# Substitutions in a nanobody against a Streptomyces SH3 domain-containing protein

A single tryptophan stood out among the strand and loop residues of the site studied here, on an SH3 domain-containing protein from Streptomyces. The binder was a nanobody (VHH), whose framework carries the variable loops CDR1, CDR2 and CDR3. All structures and binding outcomes were predicted by a computer model's assessment of the interface, and none was measured.

Target sequence: MTKRSRPAAAAGLALGAALSLLGTAGTAEAAPAGTNGHATTVQAHSNLRDAPRTNSRIWGTTTKVTEAGVECYTRGQRVTAGGYTTDVWYLGTVIDYDIGHIYNNVWMWGGNVNVGADPAPGIPAC

Starting nanobody: QVQLQESGGGLVQAGGSLRLSCAASGRTSSLNIMGWFRQAPGKEREFVAAVNLSFGTTYYADSVKGRFTISRDNAKNTVFLQMNSLKPEDTAVYYCAGLDPRTSGPSLTDNFYWGKGTQVTVSS

A model of the two together, with the target as the first chain:
């Protein structure tokens, strides 16, 4: 499991990643100025919650890496798992095709959301 | 309040195509997702396809990937489902669904706005 907290090489890797996105048709475009979200993925076995803390209701749990639309972030409970620590949580939408559910307005712990940094550039605070 | 009106259902031979339309009226700015579900006799309503109205991201059930395409008309709050290579197992009532962003958690049937449905029958 890869840590996502501020590595020294993040700036150089960000430029390379931006150039490689031009050929990708399977992902939603990066959110341009004036959009309210960001297309990304959430890790398998990630809890989808009603609040940005671990003592909150779990609406469901992903079974595989799943596409997500992230609208905004907040700072909630600080959590450490898999060698990564963050207090950033994302609000968004997840469609779990295996069980046919659309999870609307659910909270995801930032360590489970594949956005590169917490908080991710371009995702506004709620 | 949002009202959803489906059209375009009918009878078609296996291997054929149909295009469904769903027109949303009323407070349509309250929707963030529109999509399609279907229900065959004696079965539960199942997810078919959806589009996020803010980002345009599309989602498909595995059973329809590569055969069905969801799209939308930005100016008219209408979504379309192009159904190609139809099979008898696609026979069902197809329901348009709309989801208000103020709802939280799993939304299969509870918090959706629903159309009244349109029958699709695929004969062999």
């Amino acid at each position: 499991m890869t840590k996502r907290s501020r590595p020294a090489a993040a700036a150089g890797l960000a430029l390379g990643a931006a150039l490689s996105l031009l050929g990708t048709a399977g992902t939603a475009e990066a959110a341009p100025a004036g959009t309210n979200g960001h297309a990304t993925t959430v890790q398998a076995h990630s809890n989808l919650r009603d609040a940005p803390r671990t003592n909150s209701r779990i609406w469901g749990t992903t079974t595989k890496v799943t596409e997500a639309g992230v609208e905004c972030y907040t700072r909630g409970q600080r959590v450490t798992a898999g060698g990564y620590t963050t207090d950033v949580w994302y609000l968004g939408t997840v469609i779990d095709y295996d069980i046919g559910h659309i999870y609307n307005n659910v909270w995801m712990w930032g360590g489970n959301v594949n956005v590169g940094a917490d908080p991710a550039p371009g995702i506004p605070a709620c | 309040q949002v009202q959803l009106q489906e059209s375009g259902g009918g009878l078609v031979q296996a291997g054929g195509s149909l295009r469904l339309s769903c027109a949303a009226s009323g407070r349509t700015s309250s929707l963030n997702i529109m999509g399609w579900f279907r229900q065959a006799p004696g079965k539960e309503r199942e997810f078919v396809a959806a589009v996020n109205l803010s980002f345009g991201t599309t989602y498909y059930a595995d059973s329809v990937k590569g055969r069905f395409t969801i799209s939308r008309d930005n100016a008219k709050n209408t979504v379309f489902l192009q159904m190609n290579s139809l099979k008898p197992e696609d026979t069902a009532v197809y329901y348009c669904a709309g989801l208000d962003p103020r709802t939280s958690g799993p939304s299969l049937t509870d918090n959706f706005y629903w159309g009244k449905g349109t029958q699709v029958t695929v004969s062999s």

Residues were numbered sequentially along each chain, not by an antibody scheme. All substitutions were in the nanobody, and each mutant was made from and compared with the current lead, initially the starting design.

## 1. P106→F

In CDR3, P106 rested against target W59, H101 and Y103. Replacing it with phenylalanine was predicted to be harmless but brought no gain, and the substitution was not kept. F106 met the same residues, suggesting that the larger ring found little extra surface to use.

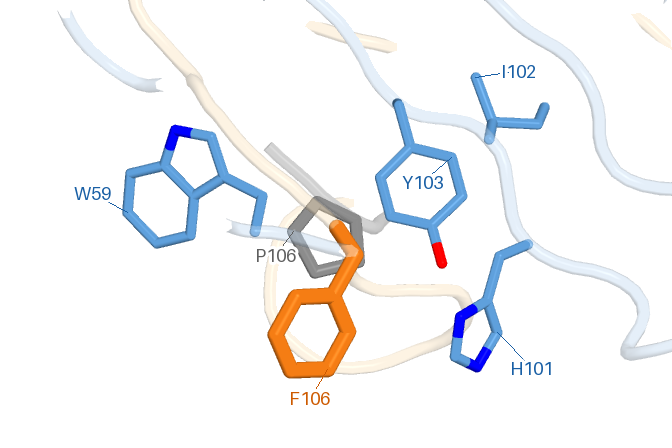
P106→F, with the old side chain in gray, the new one in orange, and target W59, H101, I102 and Y103 in blue. Throughout, dashed lines are the polar contacts of just the one model drawn; the text follows the consensus of the predictions, so the two can differ.

## 2. Y59→R + G105→Y

Nanobody Y59 in CDR2 lay against target I95, while G105 in CDR3 shared a backbone hydrogen bond with target N104. The pair was predicted to be harmful and was dropped. The mutant could not be placed reliably, leaving its contacts unknown. A charge beside a nonpolar patch, or bulk where the backbones approached closely, could have been responsible.

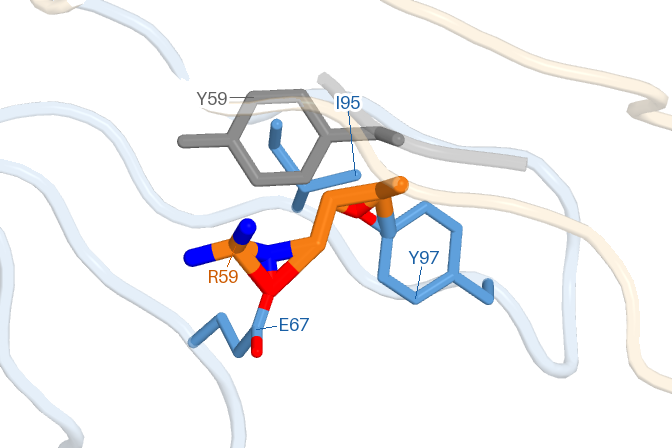
Y59→R with target E67, I95 and Y97.

## 3. F55→Y + T57→Y

Within CDR2, F55 touched target loop residues N36 and G37, and T57 had no consistent partner. The prediction was a harmless change, which left the current lead in place. Y55 lay against target E71, Y57 reached target G37, A39, A68 and G69, and nanobody N52 gained a hydrogen bond to target E71. A broader footprint thus did not by itself improve predicted binding.

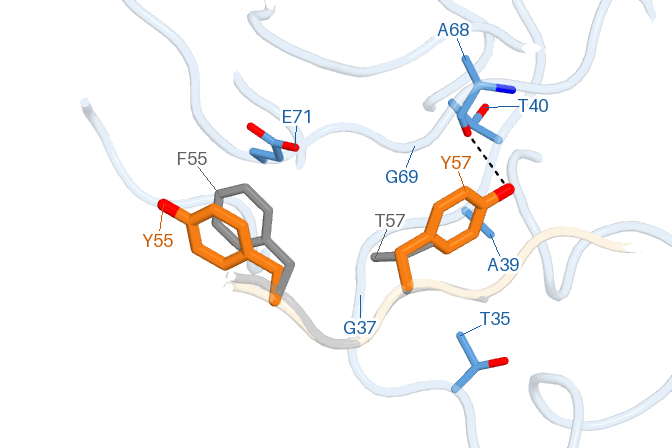
F55→Y + T57→Y near target G37, A39, A68, G69 and E71, with the old nanobody laid onto the new pose.

## 4. P106→L

The CDR3 proline beside target W59, H101 and Y103 became leucine. This was predicted to be helpful, and the mutant became the current lead. L106 kept target H101 and Y103 but left the tryptophan. Elsewhere, framework D62 gained packing and a hydrogen bond with target Y97, while nanobody F55 lost target G37. A flexible aliphatic side chain may have fitted the histidine and tyrosine rings better than proline or phenylalanine did.

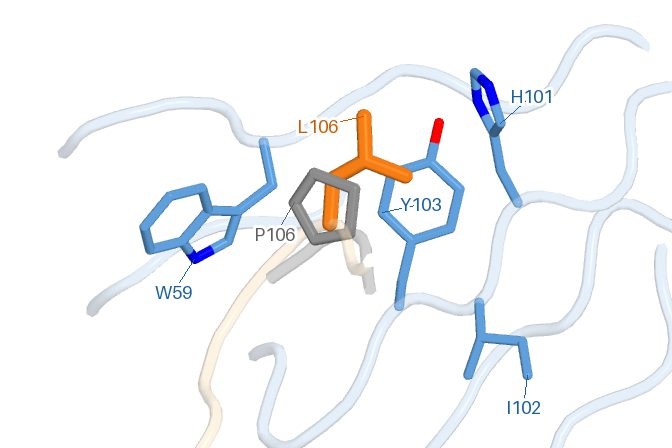
P106→L with target W59, H101, I102 and Y103.

## 5. T58→S + T103→E + G105→M + F112→Y

T58 in CDR2 grazed target E67. In CDR3, the backbones of T103 and G105 hydrogen-bonded to target N104, and F112 contacted target I102. Together the substitutions were predicted to be harmful, and none was retained. No dependable pose emerged. As in mutant 2, nanobody G105 had acquired a large side chain, hinting that backbone pairing needed the room glycine leaves, although neither mutant isolated this effect.

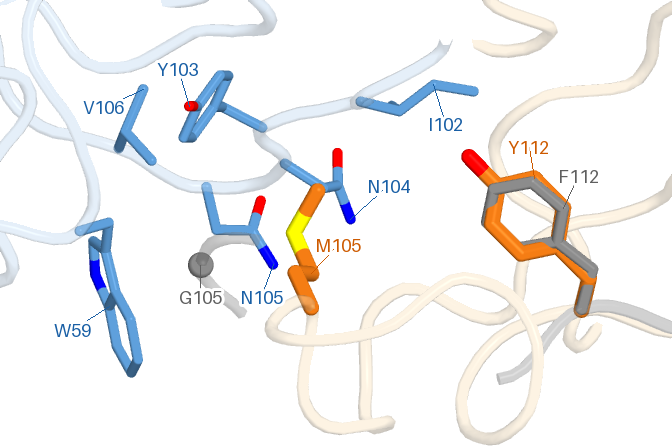
G105→M + F112→Y near target W59 and I102 through V106, with the mutant laid onto the earlier design's pose.

## 6. S107→A

S107 in CDR3 was hydrogen-bonded to target I102, backbone to backbone. Alanine here was predicted to be very helpful and was carried forward. A107 preserved the bond and also packed against target I102. Removing the hydroxyl probably spared a polar group the cost of shedding water beside an isoleucine, leaving a methyl group suited to that nonpolar neighbor.

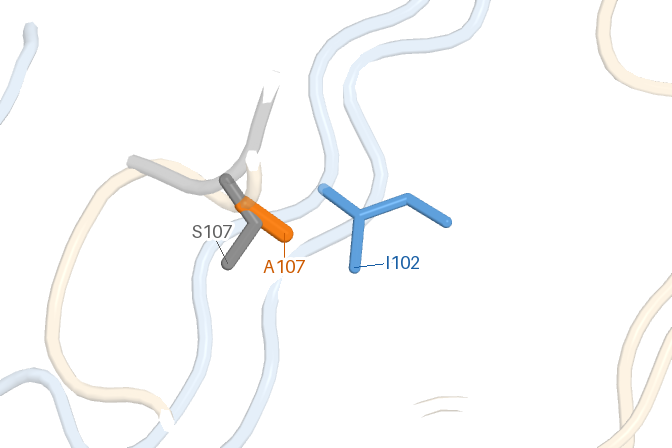
S107→A beside target I102.

## 7. Y59→M + L106→P + F112→Y

Nanobody Y59 now covered target A68, G69 and I95 and hydrogen-bonded to the backbone of that glycine. In CDR3, L106 contacted target H101 and Y103, and F112 met target I102. The combination was discarded, having been predicted to be harmful. M59 touched target E67 and I95 without a hydrogen bond, P106 exchanged target H101 for target W59, and Y112 stayed on target I102. Both the lost bond and the reversal of mutant 4 were plausible causes.

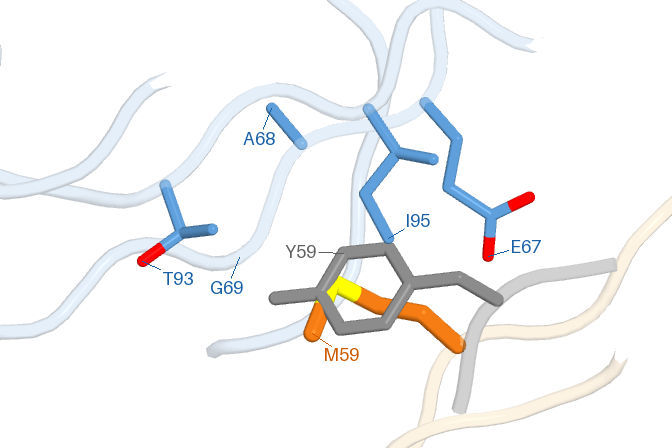
Y59→M with target E67, A68, G69, T93 and I95.

## 8. R102→K + S104→H + L106→K

Along CDR3, R102 brushed target N105, S104 lightly touched target W59, N104 and N105, and L106 sat against target H101 and Y103. A harmful effect was predicted, so the current lead stood. K102 had no stable contact, H104 leaned on target N105, and K106 kept the leucine's partners while hydrogen-bonding to target H101. Partly burying the K106 charge may have cost more than that bond returned, but the other substitutions could also have contributed.

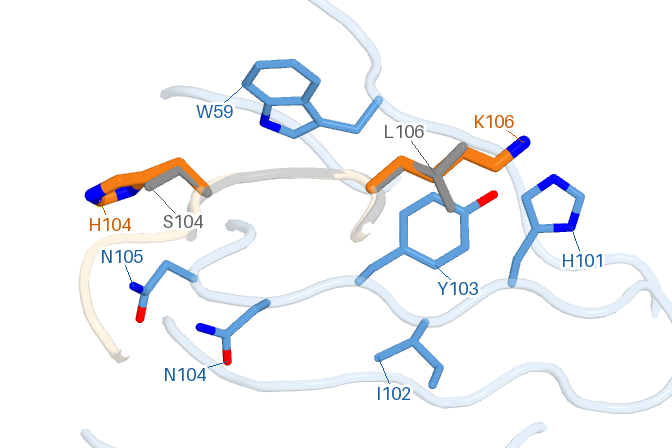
S104→H + L106→K with target W59, H101, Y103 and N105.

## 9. A50→L + F55→L + T103→I + T109→E

In CDR2, A50 only just reached target I95, and F55 by now lay on target H38 and E71. In CDR3, the T103 backbone bonded to target N104 and N105, while T109 had no regular partner. This set was predicted to be helpful and gave the new current lead. L50 packed against target I102, L55 and I103 kept their predecessors' contacts, and E109 remained unengaged. Added nonpolar packing may have contributed, but no single substitution could be credited.

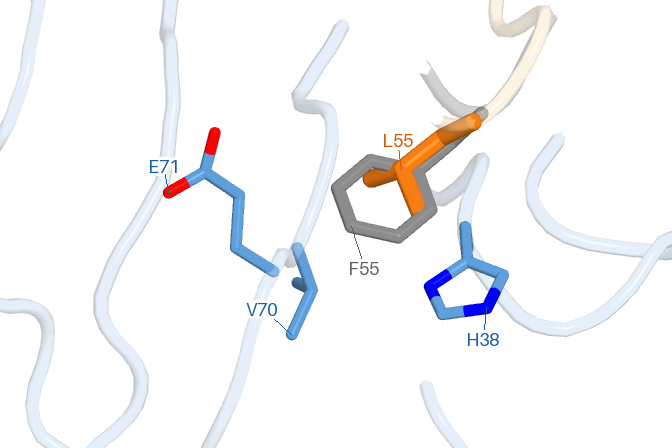
F55→L with target H38, V70 and E71.

## 10. S104→T

S104 in CDR3 made only glancing contact with target W59, N104 and N105. Threonine was predicted to be harmless, without improving on serine, and was not adopted. T104 settled more firmly against target W59 and N105, but the surface covered by its extra methyl group was apparently too small to matter.

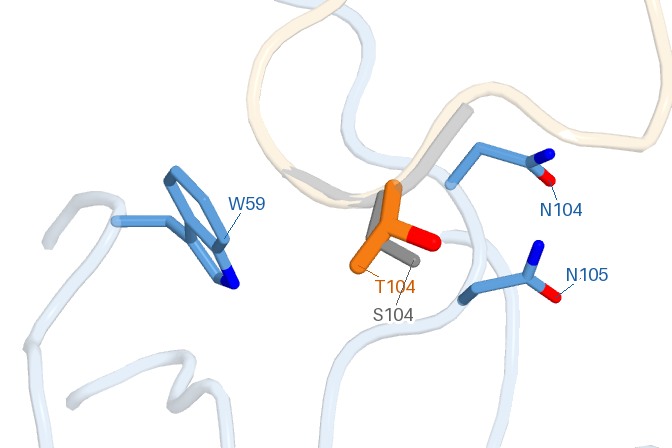
S104→T with target W59, N104 and N105.

## 11. T58→L + F112→L

T58 in CDR2 had no persistent target contact, and F112 in CDR3 now only skimmed target I102. The two leucines were predicted to be harmful and were set aside. Neither engaged the target consistently, although nanobody S104 gained a hydrogen bond to target N105. The contacts did not explain the decline.

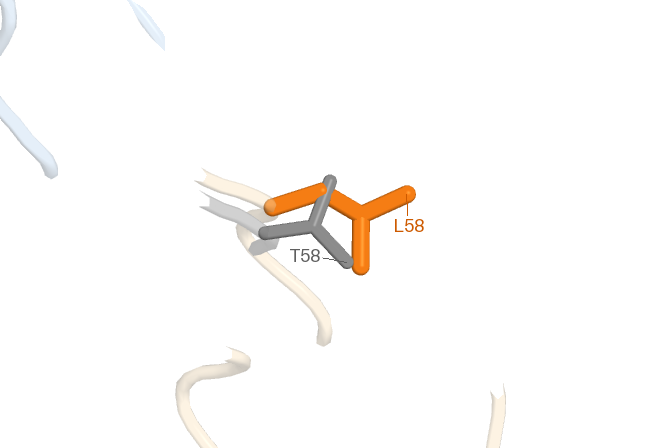
T58→L, with no target residue close enough to be drawn.

## 12. N52→H

N52 in CDR2 was in marginal contact with target E71. The substitution came out as harmless in the prediction, and the current lead was unchanged. H52 grazed target T93. Nanobody T57 gained target H38, while nanobody F37 and Y59 lost target I102 and T93, respectively. These small shifts may have canceled out.

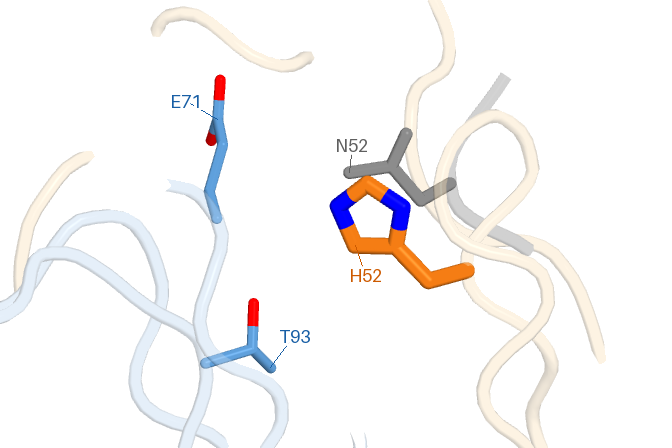
N52→H with target E71 and T93.

## 13. L50→A + N52→H + F112→L

In CDR2, L50 pressed on target I102 and N52 brushed target E71, while F112 in CDR3 lightly touched target I102. Changing them together was predicted to be helpful, and all were carried forward. A50 and H52 made faint contact with target I95 and T93, respectively, and L112 had no steady partner. Nanobody T57 gained target H38, nanobody Y59 traded target T93 for E67, and nanobody S104 hydrogen-bonded to target N105.

The contacts offered no clear cause. Because N52→H alone had changed little, reduced bulk at positions 50 and 112 may have let the loops settle differently. The result also cast suspicion on T58→L in mutant 11, although the backgrounds differed.

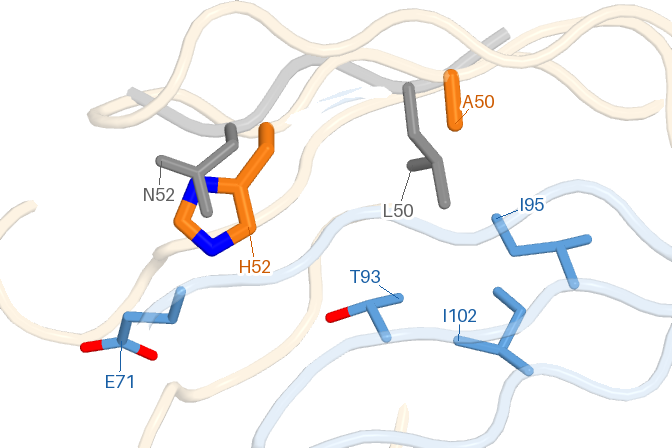
L50→A + N52→H with target E71, T93, I95 and I102.

## 14. G56→L + Y59→W

G56 in CDR2 lay just within reach of target N36. Nanobody Y59 contacted target E67, A68 and I95 and hydrogen-bonded to the target G69 backbone. Predicted to be helpful, this mutant took over as the current lead. L56 still only grazed target N36, whereas nanobody W59 bonded to the target E67 backbone and covered target E67, T93 and I95.

Nanobody L55 gained target G69 and V70 but lost a backbone bond to target N36. Nanobody T57 exchanged target H38 for A68, and framework F37 left target I102. The indole, a broad ring bearing a hydrogen-bond donor, plausibly suited this mix of side chains and exposed backbone, although it was not tested alone.

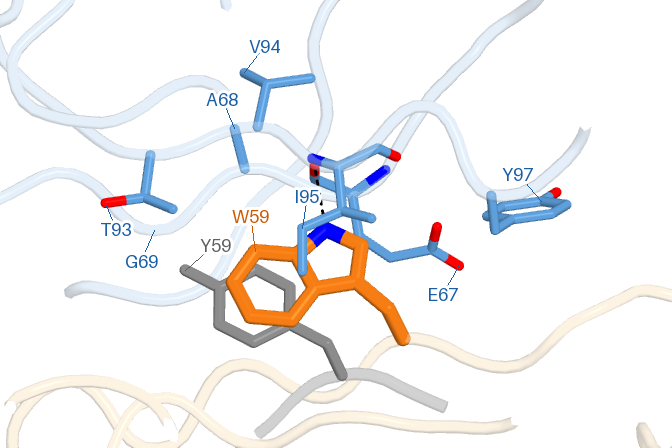
Y59→W with target E67, A68, G69, T93 and I95.

## 15. I33→R

I33 in CDR1 rested on target T93. Arginine was predicted to be very harmful and was rejected. R33 formed a salt bridge with target E67 and touched target I95, but nanobody N32 lost its hydrogen bond to target N104, and nanobody L55 lost target H38 and G69. The long, charged side chain seemed to gain its partner by disturbing the surrounding interface.

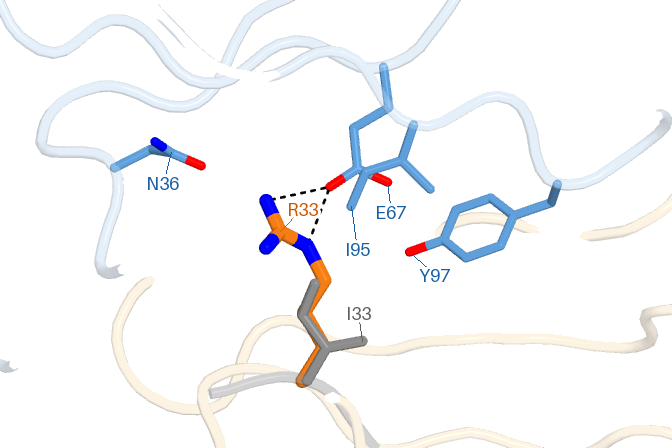
I33→R near target N36, E67, I95 and Y97, with the old nanobody laid onto the new pose.

## 16. I33→Q + L55→F + S104→F + L106→V

I33 in CDR1 contacted target T93, and L55 in CDR2 lay across target H38, G69, V70 and E71. In CDR3, S104 hydrogen-bonded to target N105, and L106 met target H101 and Y103. The predicted effect was strongly harmful, and the current lead was retained. Q33 added a hydrogen bond to target T93, F55 kept only target H38 and E71, F104 touched target N105 without bonding, and V106 kept the leucine's partners.

New contacts elsewhere included a salt bridge from framework K65 to target E67, replacing its bond to target Y97. Nanobody T57 lost target A68, and nanobody N32 again lost its bond to target N104. A polar replacement for I33 may have unsettled CDR1, but the substitutions could not be separated.

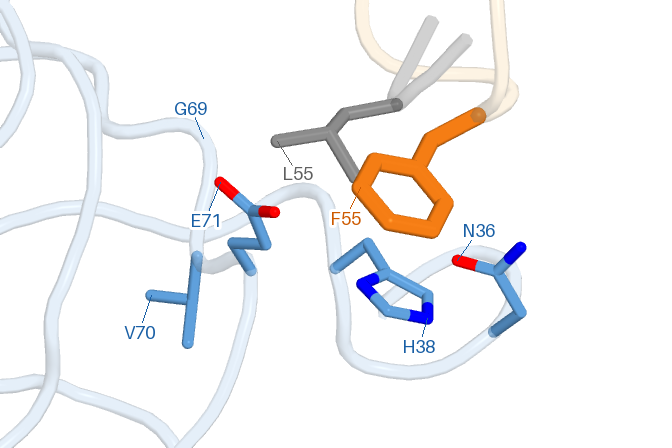
L55→F with target N36, H38, G69, V70 and E71.

## 17. T57→F

T57 in CDR2 lay along target E67, A68 and G69. Phenylalanine there was predicted to be very harmful and went no further. F57 exchanged target E67 for A39. Framework K65 formed a salt bridge with target E67 and nanobody A107 regained packing on target I102, but nanobody L55 lost target G69 and V70, and the bond from nanobody N32 to target N104 disappeared. Since tyrosine had been tolerated here in mutant 3, the ring probably conflicted with the remodeled CDR2 rather than being unsuitable in every setting.

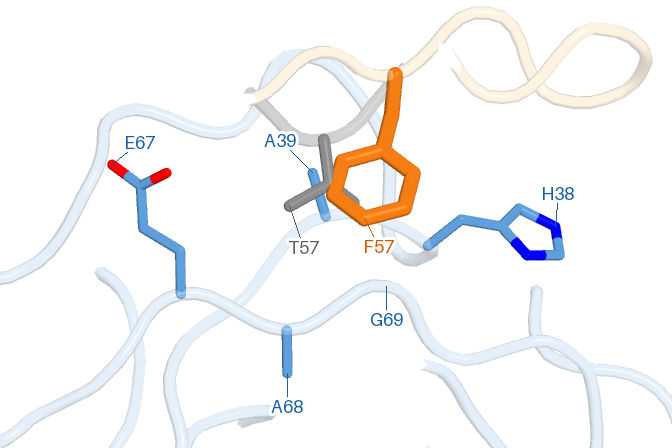
T57→F with target H38, A39, E67, A68 and G69.

## 18. L55→F

L55 in CDR2 nestled against target H38, G69, V70 and E71. On its own, phenylalanine was predicted to be harmless, with no advantage, so leucine stayed. F55 kept the same partners, suggesting that this patch accepted either hydrophobic shape and that the decline in mutant 16 involved its other substitutions.

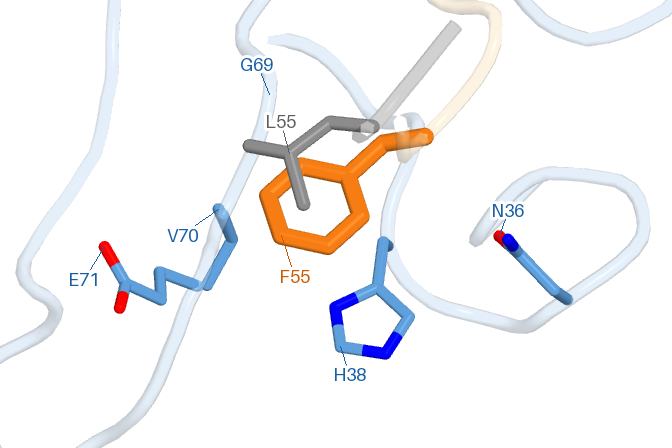
L55→F beside target N36, H38, G69, V70 and E71.

## The final design and what the predictions favored

Mutant 14 was the best design overall, with a confidently modeled interface and far better predicted binding than the start. It carried N52→H + F55→L + G56→L + Y59→W + T103→I + P106→L + S107→A + T109→E + F112→L.

Final nanobody: QVQLQESGGGLVQAGGSLRLSCAASGRTSSLNIMGWFRQAPGKEREFVAAVHLSLLTTWYADSVKGRFTISRDNAKNTVFLQMNSLKPEDTAVYYCAGLDPRISGLALEDNLYWGKGTQVTVSS

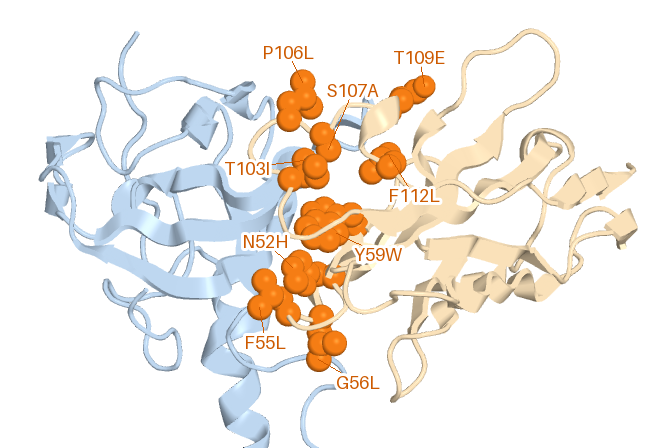
The final complex, with the target in pale blue, the nanobody in pale orange, and side chains that differ from the start as orange spheres.

The predictions favored a CDR3 that ran along the target strand from H101 to N105, hydrogen-bonding through the backbones of nanobody P101, I103, G105 and A107. The clearest side-chain preferences were alanine at nanobody position 107, beside target I102, and leucine at 106, against the rings of target H101 and Y103. Glycine appeared the safest choice at nanobody position 105, although it was replaced only in combinations.

In CDR2, they favored an aromatic hydrogen-bond donor at 59, spanning target I95 and the backbone around target E67 to G69, with leucine or phenylalanine at 55 and a compact threonine at 57. In CDR1, they favored nonpolar I33 on target T93 and an intact bond from N32 to target N104, which was lost in every mutant predicted to be very harmful. Framework F47, D62 and K65 completed the interface around target Y97.

The predictions argued against arginine at nanobody position 33, phenylalanine at 57 in the final CDR2 and, less certainly, bulk at 105. A new salt bridge or hydrogen bond did not improve predicted binding when it came at the expense of the surrounding fit.